Side-chain substitutions in a minibinder against a bacterial methylated-DNA–protein-cysteine methyltransferase

Target sequence: MTLAFTTFPSPVGDLRLVASDAGLVAILWQDDDPARVPLARAEERPDHPVLRETARQLAAYFARTLDRFDLPLDFRGTDFQRSVWAALLAIPFGETRSYGEIARAIGRPSASRAVGAANGRNPISIVAPCHRVIGSTGALTGFAGGIAAKRYLLELEGQTNLL

Starting binder sequence: GVEFTLEVTIKLEELKHAIPLDPEEEKDVETPEIEELPDGSYRVIVRMVEENEEVEDPEVRADIYEFMERYAKTALKKLLESKGIKVGGKNQ

In silico complex, binder last:
Amino acid sequence: MTLAFTTFPSPVGDLRLVASDAGLVAILWQDDDPARVPLARAEERPDHPVLRETARQLAAYFARTLDRFDLPLDFRGTDFQRSVWAALLAIPFGETRSYGEIARAIGRPSASRAVGAANGRNPISIVAPCHRVIGSTGALTGFAGGIAAKRYLLELEGQTNLL
Amino acid sequence: GVEFTLEVTIKLEELKHAIPLDPEEEKDVETPEIEELPDGSYRVIVRMVEENEEVEDPEVRADIYEFMERYAKTALKKLLESKGIKVGGKNQ
């Protein structure tokens, strides 16, 4: 089973959307490190139904007409990683959480560094909103898409006190 | 507590993908040992202690080592930049 991909131009750079038969596997940044989310070879299939629907929802998100994604997701990772990524999905549009808050939400209150590592390995950027996780001081670091992209996404979502 | 030690060899080109850590994440991690090697790469040793039994889970331990690798690259990048060496990256 070969993964499908397409490129989605966006205000935060060209995003690479990747899907399997089961759902969306990844949204990768333009200059993403290939080691961050290792994936099997994908073939360009812009008409793949998951990719087409993902692109439609991303367009609505960047146009500020969508604040909740509804897509089939194919998370590939350890049980711990998937628990972190699921907790990201629970962060509402326009809100943020600290690494410690995510750690507590998944029942691992002392594992905030491991949560930060799992957050950085998030394969499905934006849809699983790793950009909504920030340091308890408000610092905008630790983001695979870079600080400019993180700031853009948070400002799109209504944040005004970004450092 | 549970002690972790990571020793990695880092080439300069690897630093262009280094993702800076939140300062809060760096709290209580020992300053890494950094040594330039004859081939121009760097040996970096990171040591830290976690105070909880949750890190006995092999999947959590794997992510702790992932954190330590990020810290090693971030610390090396900061050291080189303090010496006037530009290494690039997403958080310039």
């Amino acid at each position: 089973m070969t993964l499908a991909f397409t490129t989605f131009p966006s205000p935060v750079g060209d995003l690479r959307l990747v899907a399997s038969d089961a759902g969306l596997v990844a949204i990768l940044w333009q200059d993403d490190d290939p080691a961050r989310v290792p994936l099997a070879r994908a073939e360009e299939r812009p008409d793949h139904p998951v990719l087409r629907e993902t692109a439609r929802q991303l367009a609505a998100y960047f146009a500020r007409t969508l604040d909740r994604f509804d897509l089939p997701l194919d998370f590939r990772g350890t049980d711990f990683q998937r628990s972190v990524w699921a907790a990201l999905l629970a962060i509402p549009f326009g809100e943020t959480r600290s690494y410690g808050e995510i750690a507590r939400a998944i029942g691992r209150p002392s594992a905030s560094r491991a949560v930060g590592a799992a957050n950085g390995r998030n394969p499905i950027s934006i849809v699983a909103p790793c950009h909504r996780v920030i340091g308890s001081t408000g610092a905008l670091t630790g983001f695979a898409g870079g600080i400019a992209a993180k700031r853009y996404l948070l400002e799109l979502e209504g944040q005004t006190n970004l450092l | 507590g549970v002690e972790f030690t990571l020793e990695v060899t880092i080439k300069l080109e690897e630093l262009k993908h280094a993702i800076p850590l939140d300062p809060e994440e760096e709290k209580d991690v020992e300053t890494p040992e950094i040594e330039e090697l004859p081939d121009g790469s760097y040996r970096v040793i990171v040591r830290m202690v976690e105070e909880n039994e949750e890190v006995e889970d092999p999947e959590v331990r794997a992510d702790i080592y992932e954190f330590m690798e990020r810290y090693a690259k971030t610390a090396l990048k900061k050291l080189l930049e303090s010496k006037g060496i530009k290494v690039g990256g997403k958080n310039q």

The target was a bacterial methylated-DNA–protein-cysteine methyltransferase, a DNA repair protein. The site combined the basic side chains of target R108, R113 and R121 with the aromatic rings of F80 and Y99 and a helical surface of small residues, including A114, G116 and A117. Target loops around D33 and from G135 to G146 completed it.

The 92-residue starting binder laid the loop around its positions 19–27 against target Y99, R113 and the T141 region. Its second helix crossed target F80 and A114, while its acidic residues paired with the arginines. All structures and outcomes described here were computed predictions, and none was measured in an experiment. Each mutant was made from, and compared with, the best design up to that point, called the current lead. Substitutions always refer to the binder.

1. With E25→A + M48→V + F67→Y + K90→N, predicted binding was weaker than for the starting design, which remained the current lead. A25 gave up the glutamate's contact with target Y99 and its backbone hydrogen bond to target R113. N90 lost the lysine's hydrogen bonds to the backbone of target D31 and A144, whereas V48 and Y67 still rested against target R113. The shorter side chains at 25 and 90 were plausible causes, though neither was tested alone.

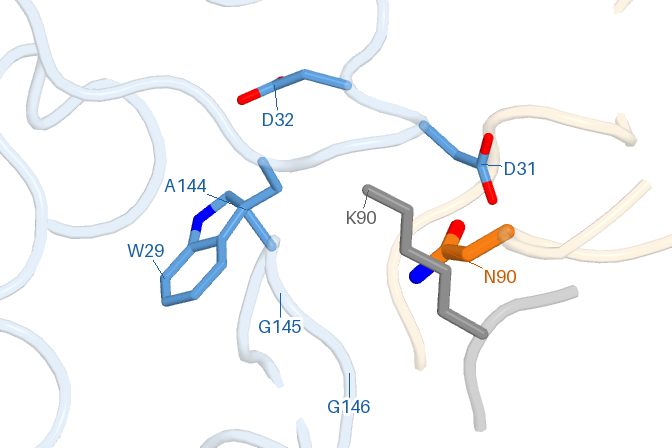
K90→N near target D31 and A144, with the old side chain in gray, the new one in orange and target residues in blue. Throughout, dashed lines are the polar contacts of just the one model drawn; some don't hold up in repeat predictions, and the text doesn't count them.

2. H17→K + D22→Y made the modelled interface deteriorate sharply. In the current lead, H17 lay against target D33, and D22 touched target Y99 while its backbone hydrogen-bonded to target T141. The mutant could not be placed reliably, so its contacts were unknown. A bulky tyrosine may have crowded the loop, but its effect could not be separated from that of the lysine.

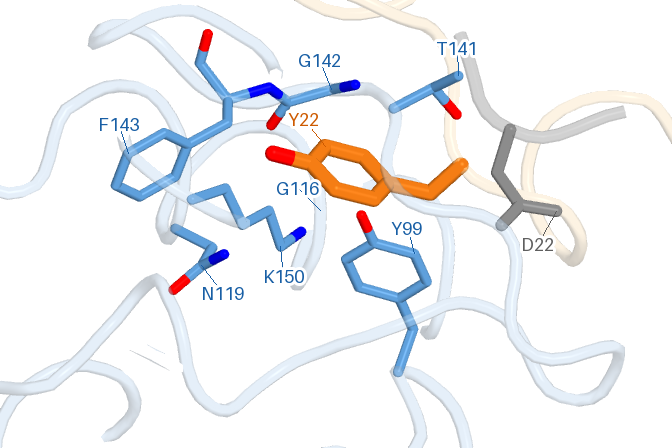
D22→Y laid onto the earlier design's pose, near target Y99, T141 and G142.

3. D63→N left predicted binding about the same and was not kept. The amide sat against target F80 and A114 as the similarly sized carboxylate had, suggesting that the charge mattered little at this length. Elsewhere, binder E54 traded a hydrogen bond to the backbone of target S110 for a salt bridge with target R108.

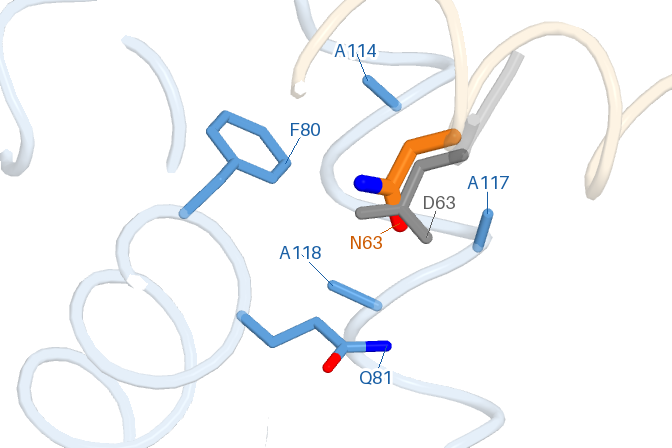
D63→N beside target F80, Q81 and A114.

4. Predicted binding was far weaker after E54→F. The glutamate had lain against target R108 and S110 and hydrogen-bonded to the serine's backbone, whereas the mutant had no dependable bound arrangement. A phenyl ring offers neither a negative charge nor an oxygen to accept that bond, and it probably suited this polar edge poorly.

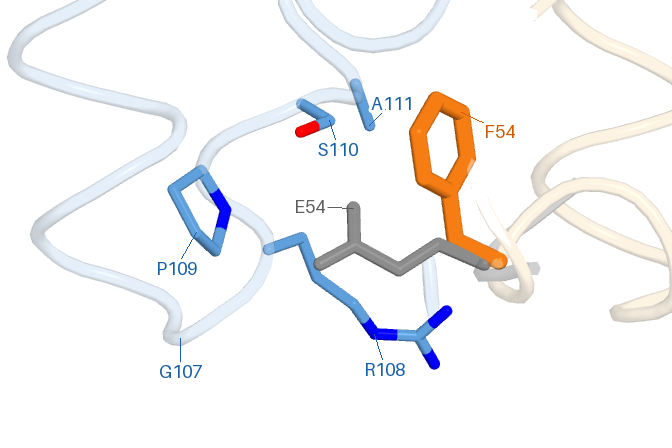
E54→F superimposed on the earlier design's pose, near target R108 and S110.

5. E25→F improved the modelled interface, and the mutant became the current lead. The glutamate had packed against target Y99. The ring kept that contact and spread onto target S112, R113 and G116, with the backbone hydrogen bond to R113 intact. Glycine leaves room on a helix surface, and tyrosine and the stem of arginine offer nonpolar faces, so the ring probably filled this spot better. Nearby, binder P23 gained contact with target A139 and binder D28 paired with target R113, although binder K27 lost its backbone bond to that arginine.

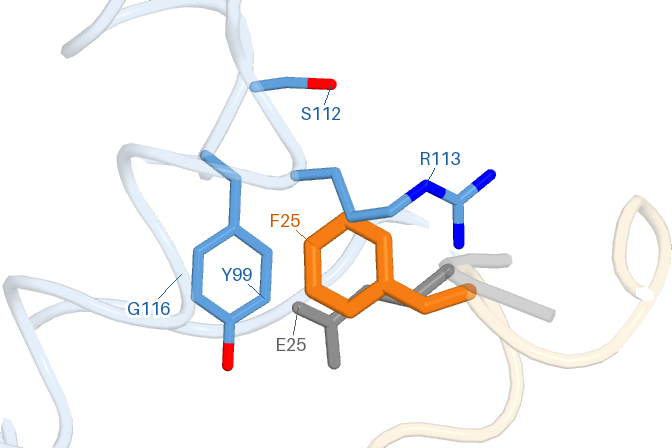
E25→F among target Y99, S112, R113 and G116.

6. The combination E24→K + E54→D + D57→N + R70→E gave much weaker predicted binding. Beforehand, E24 had hydrogen-bonded to target S136, E54 and D57 had engaged target R108, and R70 had only grazed target G142. No trustworthy placement emerged for the mutant. Reversing the charge at 24 and removing it at 57 could have disrupted the polar contacts, but no single substitution could be blamed.

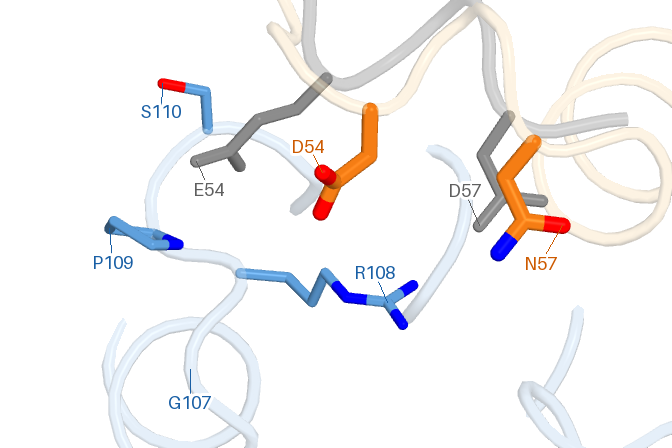
E54→D and D57→N near target R108 and S110.

7. The modelled interface deteriorated with H17→R + F25→W. R17 added a salt bridge to the histidine's contact with target D33. W25 still touched target Y99, S112 and R113, but lost the contact with target G116 and the backbone hydrogen bond to R113. The larger indole may have seated less well than phenylalanine, although the arginine could also have contributed.

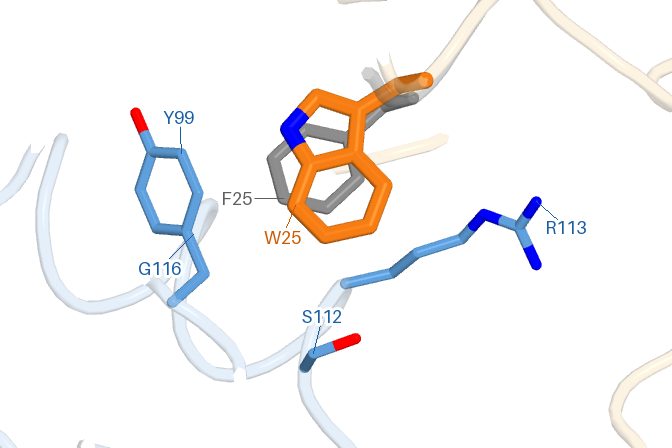
F25→W beside target Y99, S112, R113 and G116.

8. L21→K weakened predicted binding. The backbone of L21 had hydrogen-bonded to target T141, which K21 only brushed. Since that bond came from the main chain, the side chain presumably acted indirectly, perhaps by altering the loop's shape or by bringing positive charge toward an arginine-rich site.

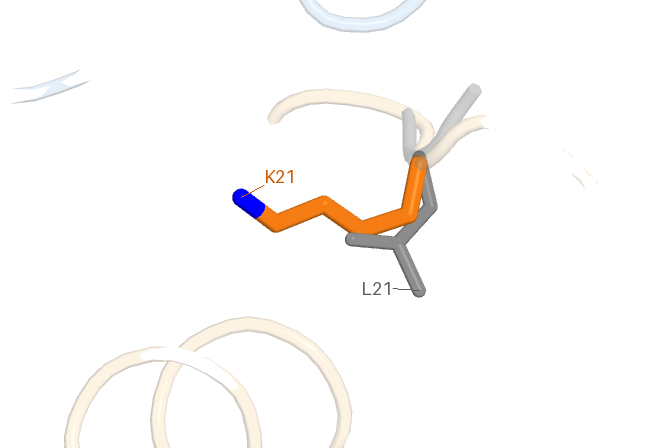
L21→K, with no target residue near enough to be drawn.

9. For L21→V + F67→I, predicted binding was weaker. V21 lost the backbone hydrogen bond to target T141, as the lysine had. I67 retained the phenylalanine's contact with target R113 and also reached target A117. That added contact did not produce a net gain, and the cost could have come from either the altered loop or the missing aromatic ring.

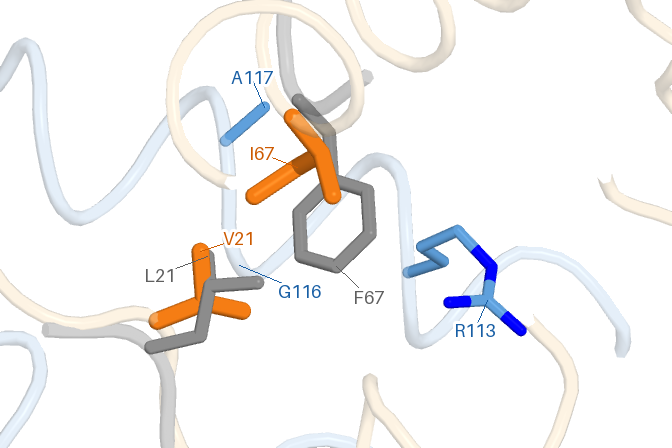
F67→I and L21→V, shown with target R113, G116 and A117.

10. E54→D made no appreciable difference to predicted binding, and the current lead was retained. The shorter acid stayed against target R108 but no longer touched or hydrogen-bonded to target S110. Set beside the phenylalanine of mutant 4, this suggested that an acid near the arginine mattered more than the bond to the serine.

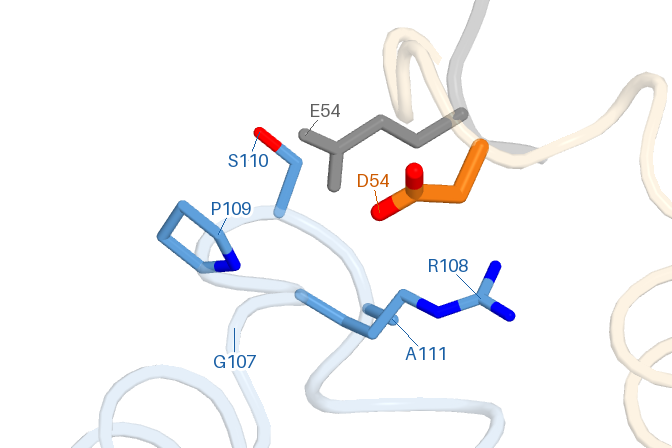
E54→D beside target R108, S110 and A111.

11. After R70→I, the modelled interface deteriorated. R70 had made only glancing contact with target G142, and I70 made no lasting contact at all, so direct interactions did little to explain the result. Elsewhere, binder D28 lost its salt bridge with target R113, while binder I19, P20 and K27 gained contacts.

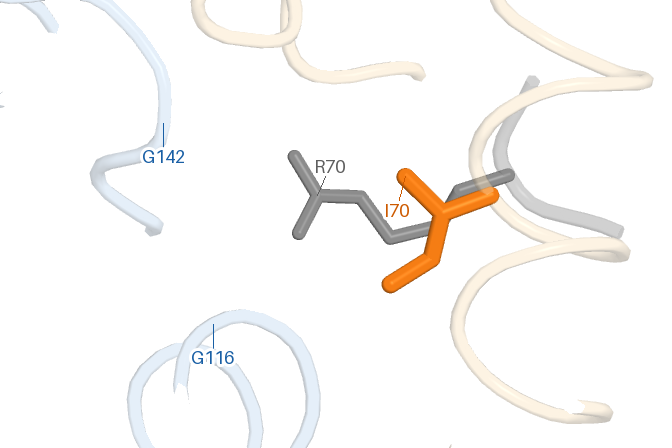
R70→I near target G116 and G142.

12. H17→Y + E59→D strengthened predicted binding, and both substitutions were carried forward. Where histidine had touched only target D33, tyrosine extended across target D32, D33 and P34. D59 lay against target T78 and F80, lacking the glutamate's hydrogen bonds to the target backbone and remaining near the like charge of target D79. Aromatic rings often pack well against proline, which made tyrosine an attractive explanation, but the pair was not separated.

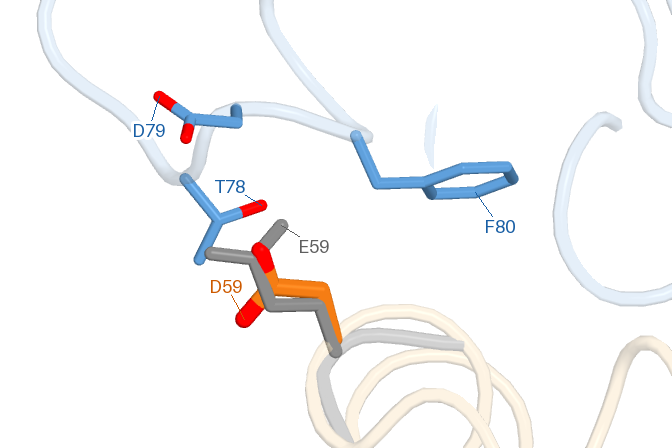
E59→D beside target T78, D79 and F80.

13. With Y17→H + L21→M + V29→I + D59→E, predicted binding was essentially unchanged, so the current lead stood. H17 drew back to target D33 alone, E59 regained a hydrogen bond to the backbone of target F80, and M21 lost the backbone bond to target T141. I29 settled against target R113, which valine had scarcely reached. This packing may have offset the reversal of both substitutions from mutant 12.

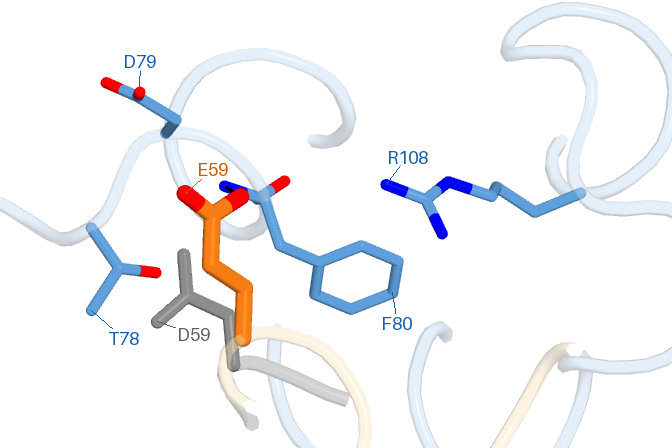
D59→E near target T78, D79, F80 and R108.

14. The modelled interface improved with D63→E, which entered the current lead. Glutamate preserved the aspartate's packing against target F80 and A114 and its hydrogen bond to target Q81. It also reached target A118, touching it and hydrogen-bonding to its backbone. Because asparagine had changed little in an earlier background, the extra methylene's reach was the likely benefit.

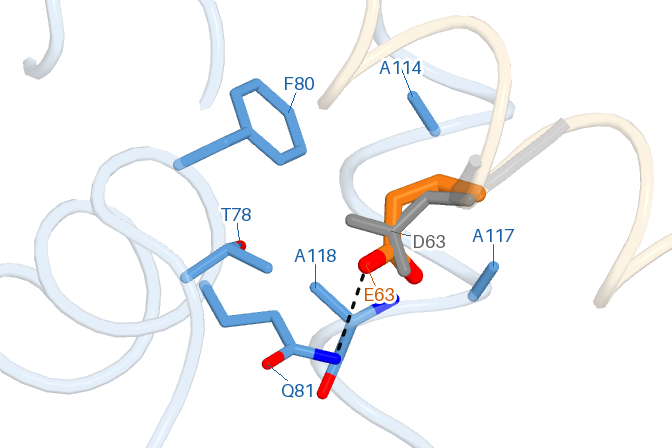
D63→E among target F80, Q81, A114 and A118.

15. L12→F + L21→I + E54→D + A62→K gave stronger predicted binding and became the current lead. Position 12 had no persistent target contact before or after, and K62 only skimmed target T78 and Q81. D54 kept the salt bridge with target R108 but withdrew from target S110 and A111. I21 lost the backbone bond to target T141, while binder P20 gained packing and binder D22 a hydrogen bond with that threonine. The loop may have found another way to hold it, but the contacts did not identify which substitution helped.

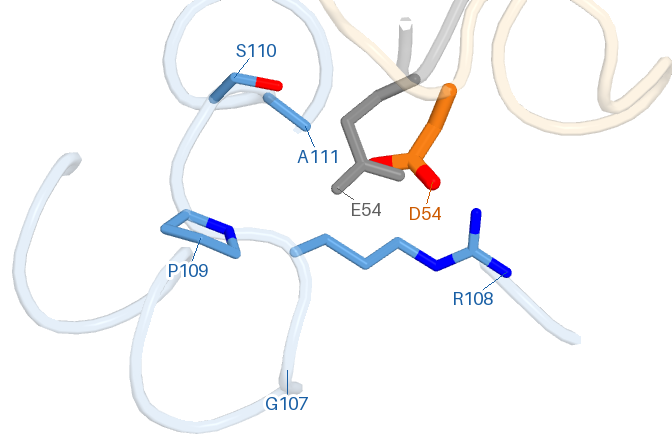
E54→D near target R108, P109 and S110.

16. K27→L + D57→L + E66→D + F67→V caused a large deterioration of the modelled interface. L57 touched target R108 but could not replace the aspartate's salt bridge. L27 kept the backbone bond to target R113, D66 still paired with target R121 without packing against it, and V67 contacted target R113 and A117. The newly gained contacts of binder P20 and D22 with target T141 disappeared. Loss of the acid at 57 was a reasonable suspect, as in mutant 6, though neither case isolated it.

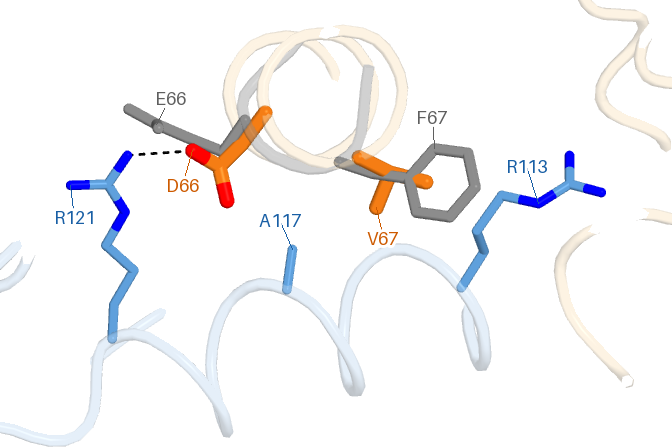
E66→D and F67→V beside target R113, A117 and R121.

17. Predicted binding held about level with E66→T, which was not adopted. Threonine replaced the salt bridge to target R121 with a hydrogen bond and added contact with target A117. Binder E69 took up a salt bridge with the same arginine, probably compensating for the missing charge.

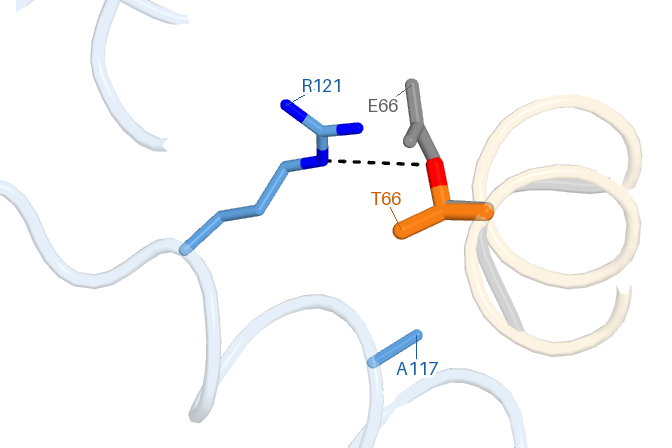
E66→T beside target A117 and R121.

The best design overall was mutant 15, which differed from the start by L12→F + H17→Y + L21→I + E25→F + E54→D + E59→D + A62→K + D63→E. Its predicted binding was far stronger than that of the starting binder, and its interface was modelled with confidence.

Final binder sequence: GVEFTLEVTIKFEELKYAIPIDPEFEKDVETPEIEELPDGSYRVIVRMVEENEDVEDPDVRKEIYEFMERYAKTALKKLLESKGIKVGGKNQ

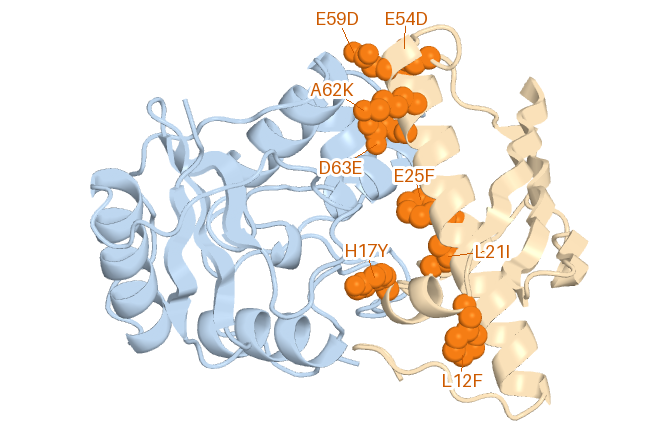
The whole final complex, with the target in pale blue, the binder in pale orange and side chains that differ from the start as orange spheres.

The predictions favored a binder that combined well-fitted packing with acids facing the target's arginines. The clearest preferences, each isolated by a single substitution, were phenylalanine at binder position 25, against target Y99, S112 and R113, and glutamate at 63, reaching from target F80 and Q81 to A118. Tyrosine at 17 and aspartate at 59 were favored only as a pair. In the final model, binder E50 paired with target R113, binder D54 and D57 with target R108, and binder E66 with target R121. Either acid served at 54, and threonine was tolerated at 66 with another acid nearby. Binder P20, D22 and E24 held the target's S136–G142 loop through hydrogen bonds.

The predictions disfavored phenylalanine at binder position 54, lysine at 21 and isoleucine in place of arginine at 70. With less certainty, because the substitutions came in groups, they also argued against alanine or tryptophan at 25, a bulky ring at 22, replacing the phenylalanine at 67 and removing the negative charge at 57.